Mutating a helical minibinder against a DUF4404 family protein

The starting design is a 93-residue minibinder that lays two of its helices against an acidic face of its target, a DUF4404 family protein from Oceanospirillaceae. All structures and binding outcomes here come from computer prediction, and none has been measured experimentally.

Target sequence: MPKQTLKNALSELKESIESDDLKDTTQVEDLAERIEHQLEYKDVSDWDEDLITELEQQVIEFEEQHPMISGALKSIVNALQSIGV

Starting binder sequence: NVPLSAFTPEERRARKAYGQAFLSLLLELARRVRRIIRRHGLPRAVRRYFRREFRRRRQLFLAGRYAGLAEEAYYRERAALLRLVAEAERLAQ

The two are predicted to dock like this:
Amino acid sequence: MPKQTLKNALSELKESIESDDLKDTTQVEDLAERIEHQLEYKDVSDWDEDLITELEQQVIEFEEQHPMISGALKSIVNALQSIGV
Amino acid sequence: NVPLSAFTPEERRARKAYGQAFLSLLLELARRVRRIIRRHGLPRAVRRYFRREFRRRRQLFLAGRYAGLAEEAYYRERAALLRLVAEAERLAQ
Repeated sequence: MPKQTLKNALSELKESIESDDLKDTTQVEDLAERIEHQLEYKDVSDWDEDLITELEQQVIEFEEQHPMISGALKSIVNALQSIGV
Repeated sequence: NVPLSAFTPEERRARKAYGQAFLSLLLELARRVRRIIRRHGLPRAVRRYFRREFRRRRQLFLAGRYAGLAEEAYYRERAALLRLVAEAERLAQ
């Protein structure tokens, strides 16, 4: 259940990026790829310790002008916390 | 936990800047502690202790993040993180 919640949040983020006319989403896309890789190939105990902090930096970056992207990022943060990251 | 809408644009900008500064500091200091642990071969239990301590402080920040971070809160939380680094440095001696 927690992993499915994370997969759903990642899908929401990708849809938000595609529907938004953004020029630079490289950092957010790199983070999403790192999460997907860890979800597929790593036990939770081996996940990147800095991941939530890096995601929160992106939440703050997008929150005023891109609330849908920021909201999707917050959902991912919440899902990761529920997993124990 | 006061919503950002309760602040002037200048106040919101300052609080966001302190929030970003704190997250950058947390990232750097956590990495520094991990380097200390690695360089000095400190036991696995020490690594788990510091991992939990940095996670706990991150969670406290996230719980209060809604309104950004006031200057006083930034310096208080910065001091707490620096104490963790000093603790790791002492264990490495």

The binder's first helix runs along a target helix. At one end, Lys16 forms a salt bridge with target Glu64, and both Lys16 and Gln20 rest against target Ile60. Gln20 and Ser24 hydrogen-bond to target Gln57, while Leu23 and Leu27 flank target Thr53. At the other end, Arg31 and Arg34 pair with the target's Glu49, Asp50 and Glu54. From the second helix, Arg51 also reaches target Glu49, Arg58 lies across target Ile52 and Thr53, and Leu62 meets target Glu56.

Every mutation is in the binder. Each trial is built on and compared with the incumbent, the best design so far, which at first is the starting design.

Trial 1. Leu23Ile/Arg34Gln is predicted to bind far more weakly, and the variant cannot be placed reliably on the target. In the incumbent, Leu23 nestles among target Thr53, Glu56 and Gln57, and Arg34 forms salt bridges with target Glu49 and Asp50. Isoleucine branches closer to the backbone and may fit less well, while glutamine gives up the charge. Either could be responsible.

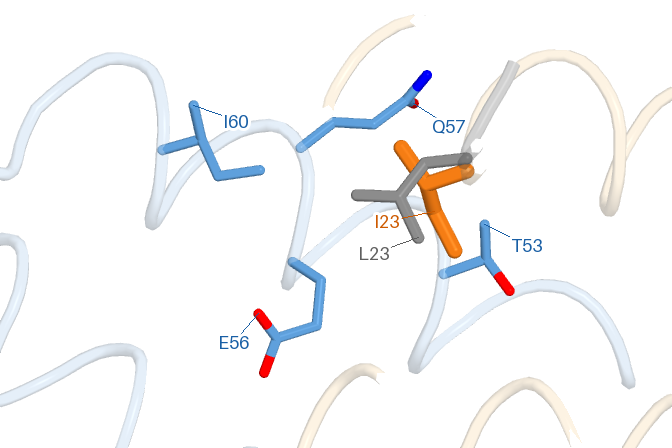
Leu23Ile, laid onto the incumbent's pose near target Thr53, Glu56 and Gln57, with the old side chain gray, the new one orange and target residues blue. Dashes in these pictures mark polar contacts in a single prediction; a bond that most other predictions lack is treated as absent in the text.

Trial 2. Leu27Asn/Arg58Lys underperforms badly in silico, leaving no dependable pose. Leu27 normally covers target Asp50, Thr53 and Glu54, which a small polar asparagine would probably do poorly. Lysine keeps the charge of Arg58 but lacks its flat guanidinium group, and so might not reproduce its hydrogen bond to the backbone of target Val85.

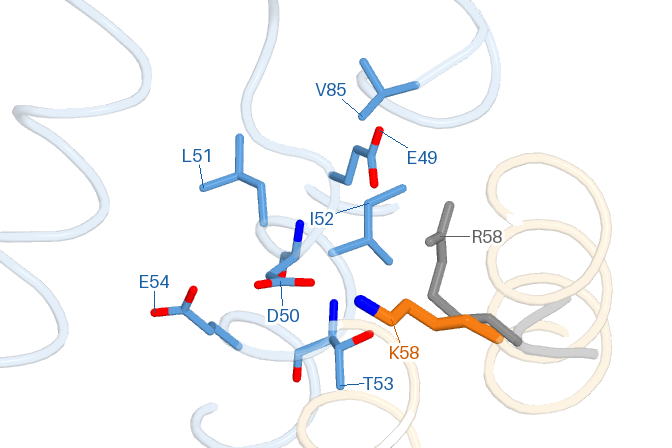
Arg58Lys on the incumbent's pose, with target Ile52, Thr53 and Val85.

Trial 3. Gln20Lys/Leu23Phe is predicted to destabilize the complex severely, and the binder's position becomes uncertain. The incumbent's Gln20 hydrogen-bonds to the backbone of target Gln57 and leans on target Ile60. Lysine can donate hydrogen bonds too, but with a different reach, and a phenyl ring may be too bulky for the space Leu23 fills.

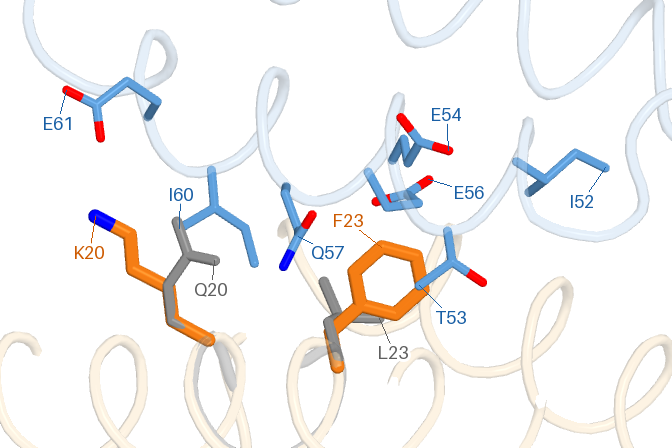
Gln20Lys/Leu23Phe on the incumbent's pose, with target Thr53, Glu56, Gln57 and Ile60.

Trial 4. With Leu4Phe/Arg31Val, predicted binding is much weaker and no convincing arrangement emerges. Leu4 lies in a loop with no lasting target contact, whereas Arg31 pairs with target Asp50 and Glu54. Valine cannot form those salt bridges and is a poor helix former. That makes it the more obvious suspect, though the two mutations are not separated.

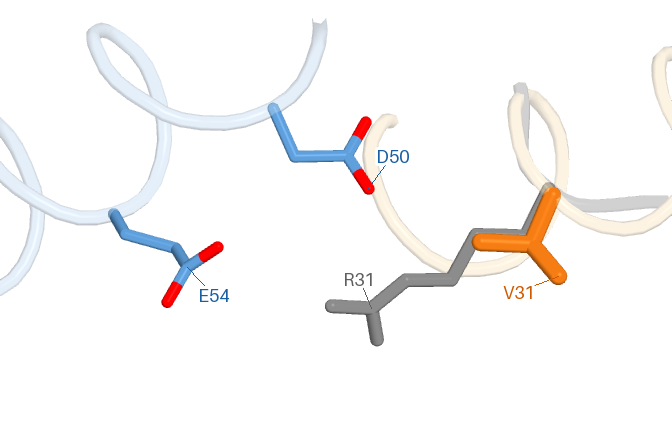
Arg31Val on the incumbent's pose, with target Asp50 and Glu54.

Trial 5. Leu4Val/Arg58Glu also underperforms by a wide margin in silico, without a trustworthy pose. The loop mutation removes no steady contact. Arg58Glu, however, replaces the side chain lying over target Ile52 and Thr53 with a negatively charged one, which this acidic surface plausibly repels.

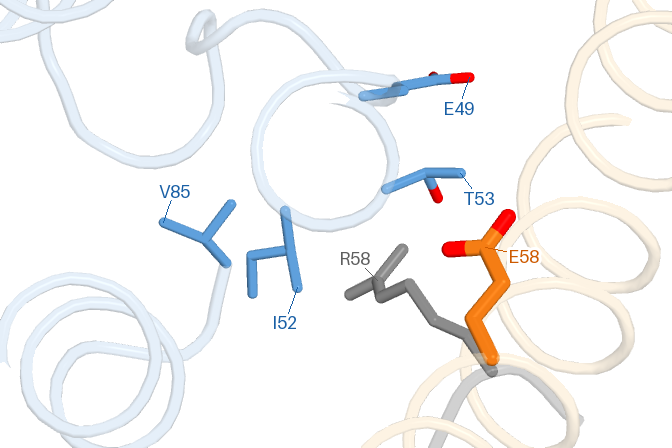
Arg58Glu on the incumbent's pose, with target Glu49, Ile52, Thr53 and Val85.

Trial 6. Leu27Glu/Arg51Val is predicted to bind much more weakly, and its docking is unresolved. Glutamate would put a carboxylate where leucine lies against target Asp50 and Glu54, and valine cannot keep the salt bridge from Arg51 to target Glu49. Both make the binder less positive, a likely handicap here.

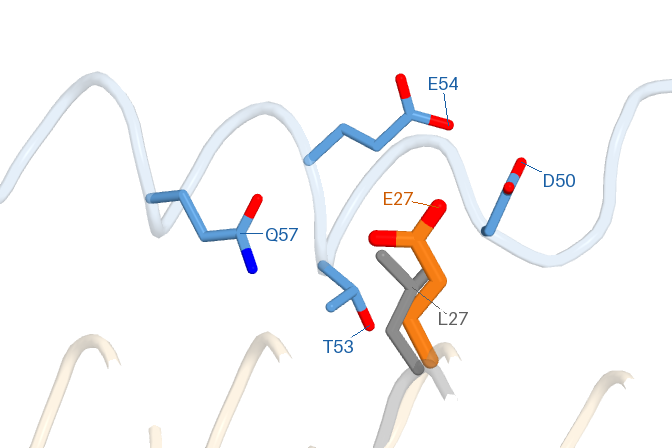
Leu27Glu with target Asp50, Thr53, Glu54 and Gln57.

Trial 7. Leu23Ile/Arg65His is predicted to destabilize the complex greatly, again with no reliable placement. Arg65 has no persistent target contact in the incumbent, so the direct change is to the leucine beside target Thr53, Glu56 and Gln57. Isoleucine has now appeared in two poor variants, suggesting that shape matters here as well as hydrophobicity.

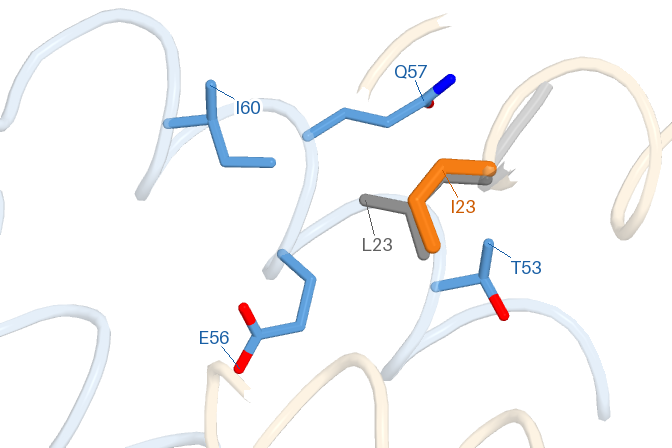
Leu23Ile on the incumbent's pose, with target Thr53, Glu56, Gln57 and Ile60.

Trial 8. Arg31Leu/Arg34Ala underperforms heavily in silico and yields no well-defined complex. Between them, these arginines engage target Glu49, Asp50 and Glu54. Leucine and alanine suit a helix but offer nothing to carboxylates, so the likely cost is lost charge pairing at this end of the site.

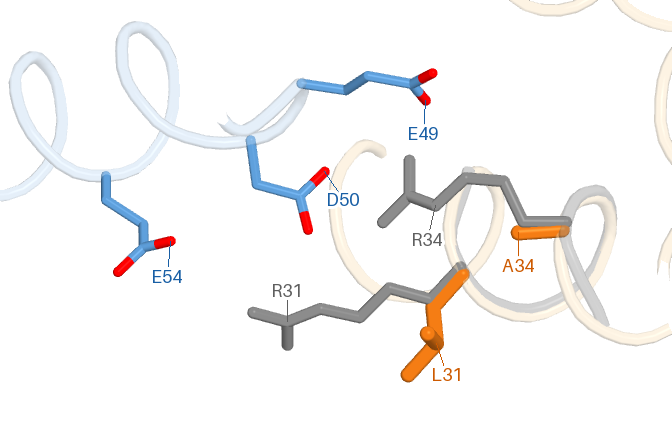
Arg31Leu/Arg34Ala on the incumbent's pose, with target Glu49, Asp50 and Glu54.

Trial 9. Arg34Lys/Arg65Gln is predicted to bind far more weakly. This time the contacts can be read: Lys34 keeps the salt bridge to target Asp50 but loses both the salt bridge and the packing with target Glu49. Position 65 stays out of steady contact. Arginine's broad, forked head may be what lets it serve two acids at once, although the charge lost at 65 could also contribute.

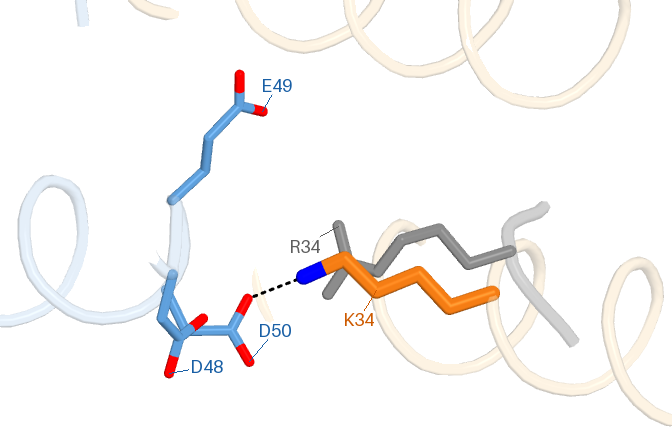
Arg34Lys with target Asp48, Glu49 and Asp50.

Trial 10. For Arg34Leu/Leu62Met, the prediction is a strongly destabilized complex of uncertain geometry. Leucine at 34 has no way to pair with target Glu49 or Asp50. Methionine is a milder substitute for the leucine touching target Glu56, but its own effect cannot be picked out.

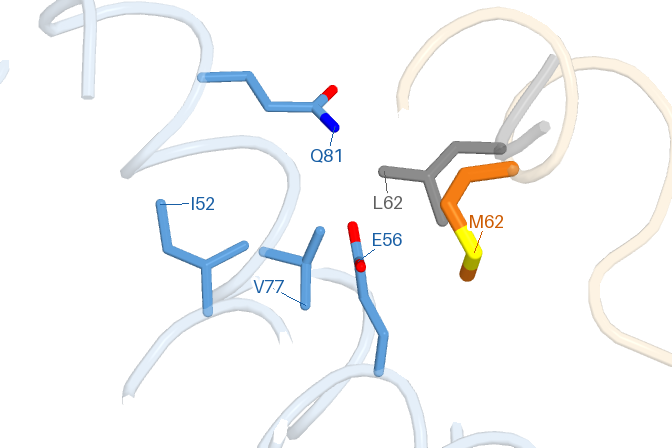
Leu62Met with target Ile52, Glu56, Val77 and Gln81.

Trial 11. Arg31Leu/Arg65Lys underperforms sharply in silico, and the binder finds no settled position. Lysine preserves the charge at 65, which has no steady contact to lose. Suspicion therefore falls on the hydrophobic leucine, which faces target Asp50 and Glu54 where arginine supplied salt bridges.

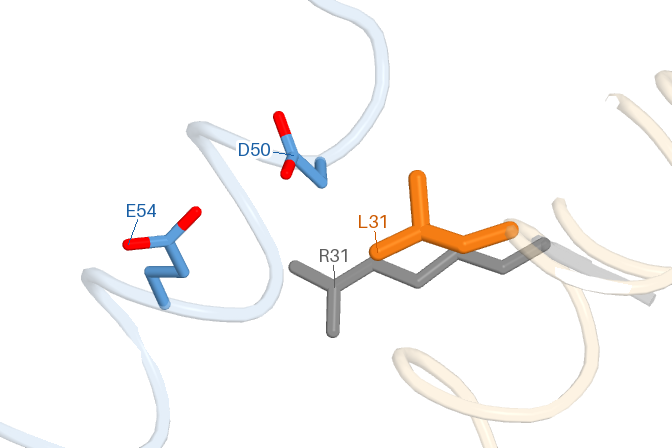
Arg31Leu with target Asp50 and Glu54.

Trial 12. Arg58Tyr/Arg65Glu is predicted to bind much more weakly, with no credible pose. A rigid tyrosine ring may not follow arginine's path across target Ile52 and Thr53 to the Val85 backbone. The pair also removes two positive charges and adds a negative one, probably reducing attraction to the target.

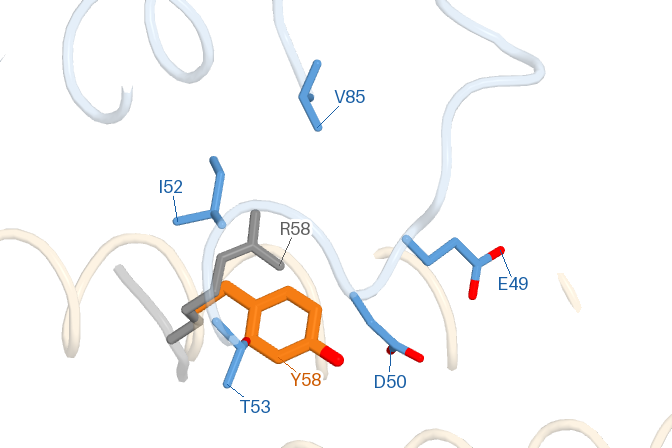
Arg58Tyr on the incumbent's pose, with target Ile52, Thr53 and Val85.

Trial 13. Arg34Tyr/Gln59Arg is predicted to destabilize the complex markedly, leaving its structure in doubt. Tyrosine cannot replace the salt bridges to target Glu49 and Asp50, and the new arginine sits where Gln59 only grazes target Gln81. Net charge is unchanged, which hints that the placement of a charge matters.

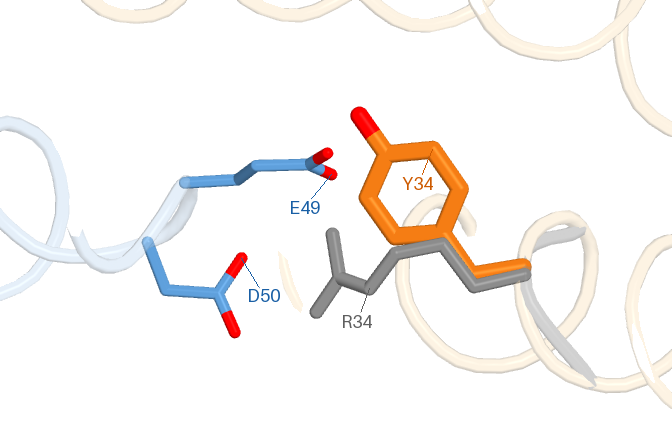
Arg34Tyr on the incumbent's pose, with target Glu49 and Asp50.

Trial 14. Ala45Ser/Leu82Glu outperforms the incumbent in silico, and both mutations are carried forward. Position 45, in the second helix, and position 82, in the third, make no steady target contact before or after. Elsewhere, Gln20 loses its hydrogen bond to the backbone of target Gln57. The contacts do not explain the gain; an indirect effect on the binder's fold is possible.

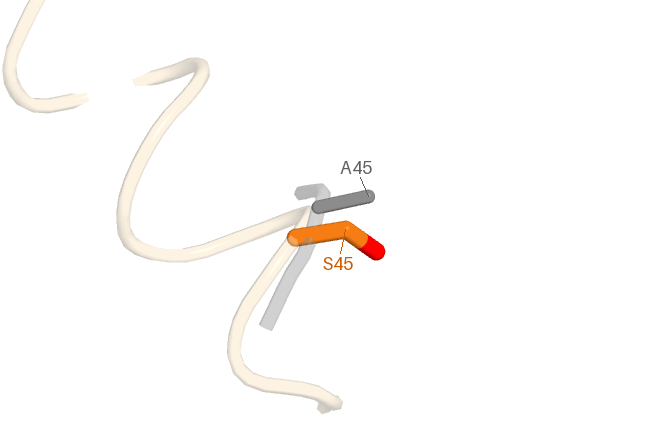
Ala45Ser, with no target residue near enough to draw.

Trial 15. Glu10Pro/Gly68Arg is predicted to bind more tightly and becomes the new incumbent. Neither position touches the target steadily, yet the interface shifts. Leu4 now meets target Glu63, Arg12 forms a salt bridge with target Glu64, and Lys16 lies against target Glu61. Arg51 and Arg58 lose hydrogen bonds to the backbones of target Ser45 and Val85, respectively, and Arg65 leaves target Glu56. Proline may stiffen the start of the first helix, and both mutations make the binder more positive, but their shares are unknown.

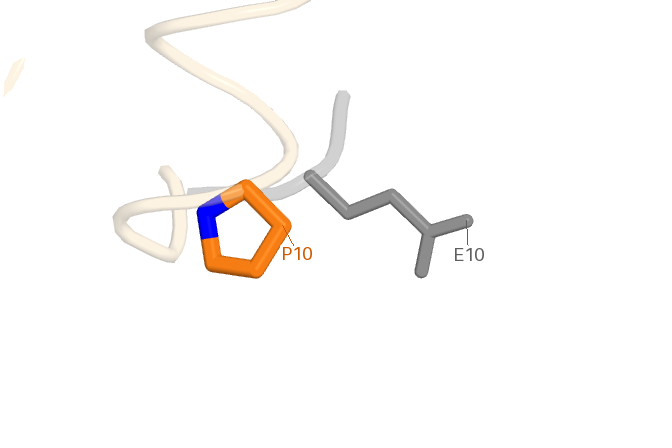
Glu10Pro, with no target residue within drawing distance.

Trial 16. Arg12Leu/Leu26Gln leaves predicted binding about the same, so the incumbent stays. Leu12 only brushes target Glu64, giving up the salt bridge, while Gln26 sits against target Thr53 more fully than leucine did. At target Glu63, Arg15 gains a salt bridge and Tyr66 loses a hydrogen bond. These changes may roughly cancel.

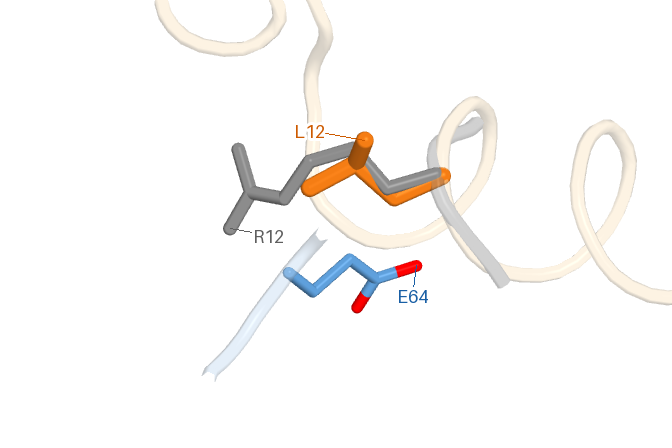
Arg12Leu with target Glu64.

Trial 17. Arg58Ser/Arg65Met performs much like the incumbent in silico and is not kept. Ser58 abandons arginine's packing against target Ile52 and Thr53 and its hydrogen bond to Thr53. Met65 still touches target Ile60 but cannot keep the salt bridge that Arg65 now makes with target Glu63; Arg15 forms one instead, and Tyr66 again lets go. Arg58 thus seems dispensable in this background. The earlier losses involving it may reflect the particular replacements, their partner mutations or a more fragile starting complex.

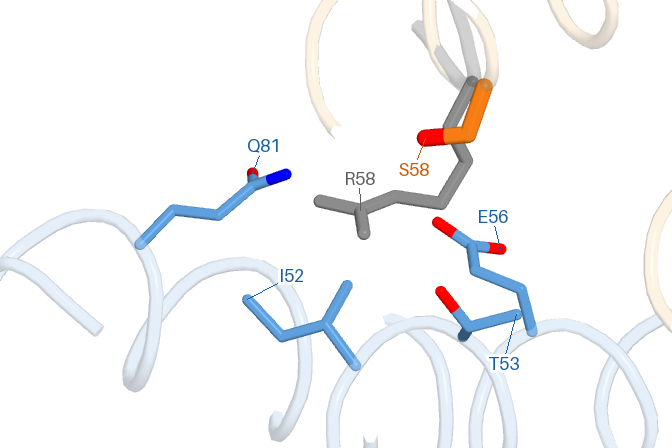
Arg58Ser with target Ile52, Thr53, Glu56 and Gln81.

Trial 18. Gln20Arg/Leu27Phe is predicted to bind far more weakly, and no clear pose survives. In this incumbent, Gln20 touches target Gln57 and Ile60 and hydrogen-bonds to both the Gln57 backbone and target Glu61. Leu27 still covers target Asp50, Thr53 and Glu54. Both replacements are larger and may crowd the center of the interface, despite the added positive charge.

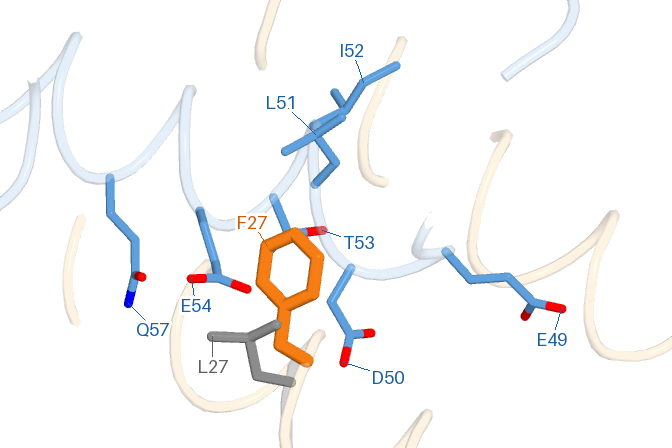
Leu27Phe on the incumbent's pose, with target Asp50, Thr53, Glu54 and Gln57.

Trial 19. Arg31Asn/Tyr66Trp is predicted to leave the stability of the complex essentially unchanged, and the incumbent stands. Asn31 drops the salt bridge to target Asp50, and Trp66 the hydrogen bond to target Glu63. Arg12 also loses its salt bridge to target Glu64, and Arg34 its packing against target Glu49. The contacts do not account for this tolerance. Polar asparagine may suit the acidic surroundings better than valine or leucine, or this incumbent may simply be more forgiving.

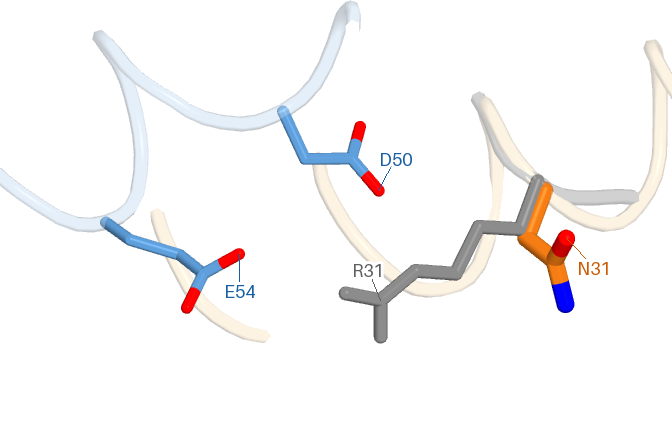
Arg31Asn with target Asp50 and Glu54.

The best design overall comes from trial 15 and carries Glu10Pro/Ala45Ser/Gly68Arg/Leu82Glu. It is predicted to bind far more tightly than the starting design, with a confidently modelled interface, although none of the four mutated residues steadily contacts the target.

Final binder sequence: NVPLSAFTPPERRARKAYGQAFLSLLLELARRVRRIIRRHGLPRSVRRYFRREFRRRRQLFLAGRYARLAEEAYYRERAALERLVAEAERLAQ

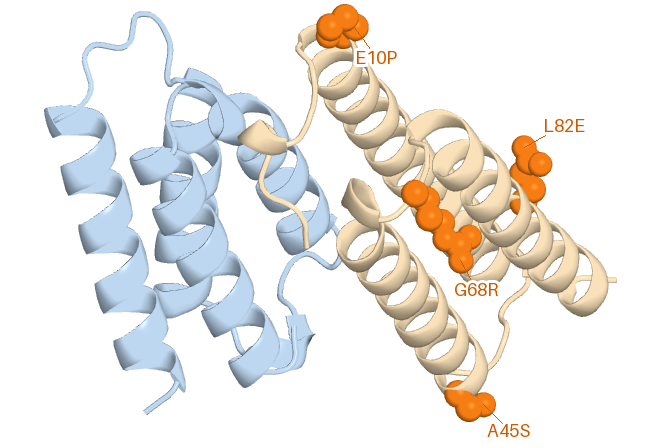
The final complex, with the target pale blue, the binder pale orange and the side chains that differ from the start as orange spheres.

Against this target, the predictions favor a binder with a snug, uncharged center surrounded by positive side chains. The center is binder Gln20, Leu23, Ser24 and Leu27: leucines on either side of target Thr53, and neutral hydrogen-bonding groups at target Gln57. Every variant altering position 20, 23 or 27 fares much worse, so bulkier, beta-branched or charged replacements look best avoided, as does a small polar residue at 27. Since mutations always come in pairs, these preferences remain inferences.

Among the binder's charges, Arg34 has the strongest case, spanning target Glu49 and Asp50 where no tested substitute, even lysine, holds up. Arg47 and Arg51 also meet target Glu49, while Lys16 pairs with target Glu61 and Leu62 rests on target Glu56. Arg12, Arg31, Arg58, Arg65 and Tyr66 make contacts too, but each can be replaced in some combination in the improved design at little predicted cost. Even so, hydrophobic residues at 31 and acidic ones facing the site appear risky. The predicted gains come from keeping the contact residues intact and changing positions outside the interface.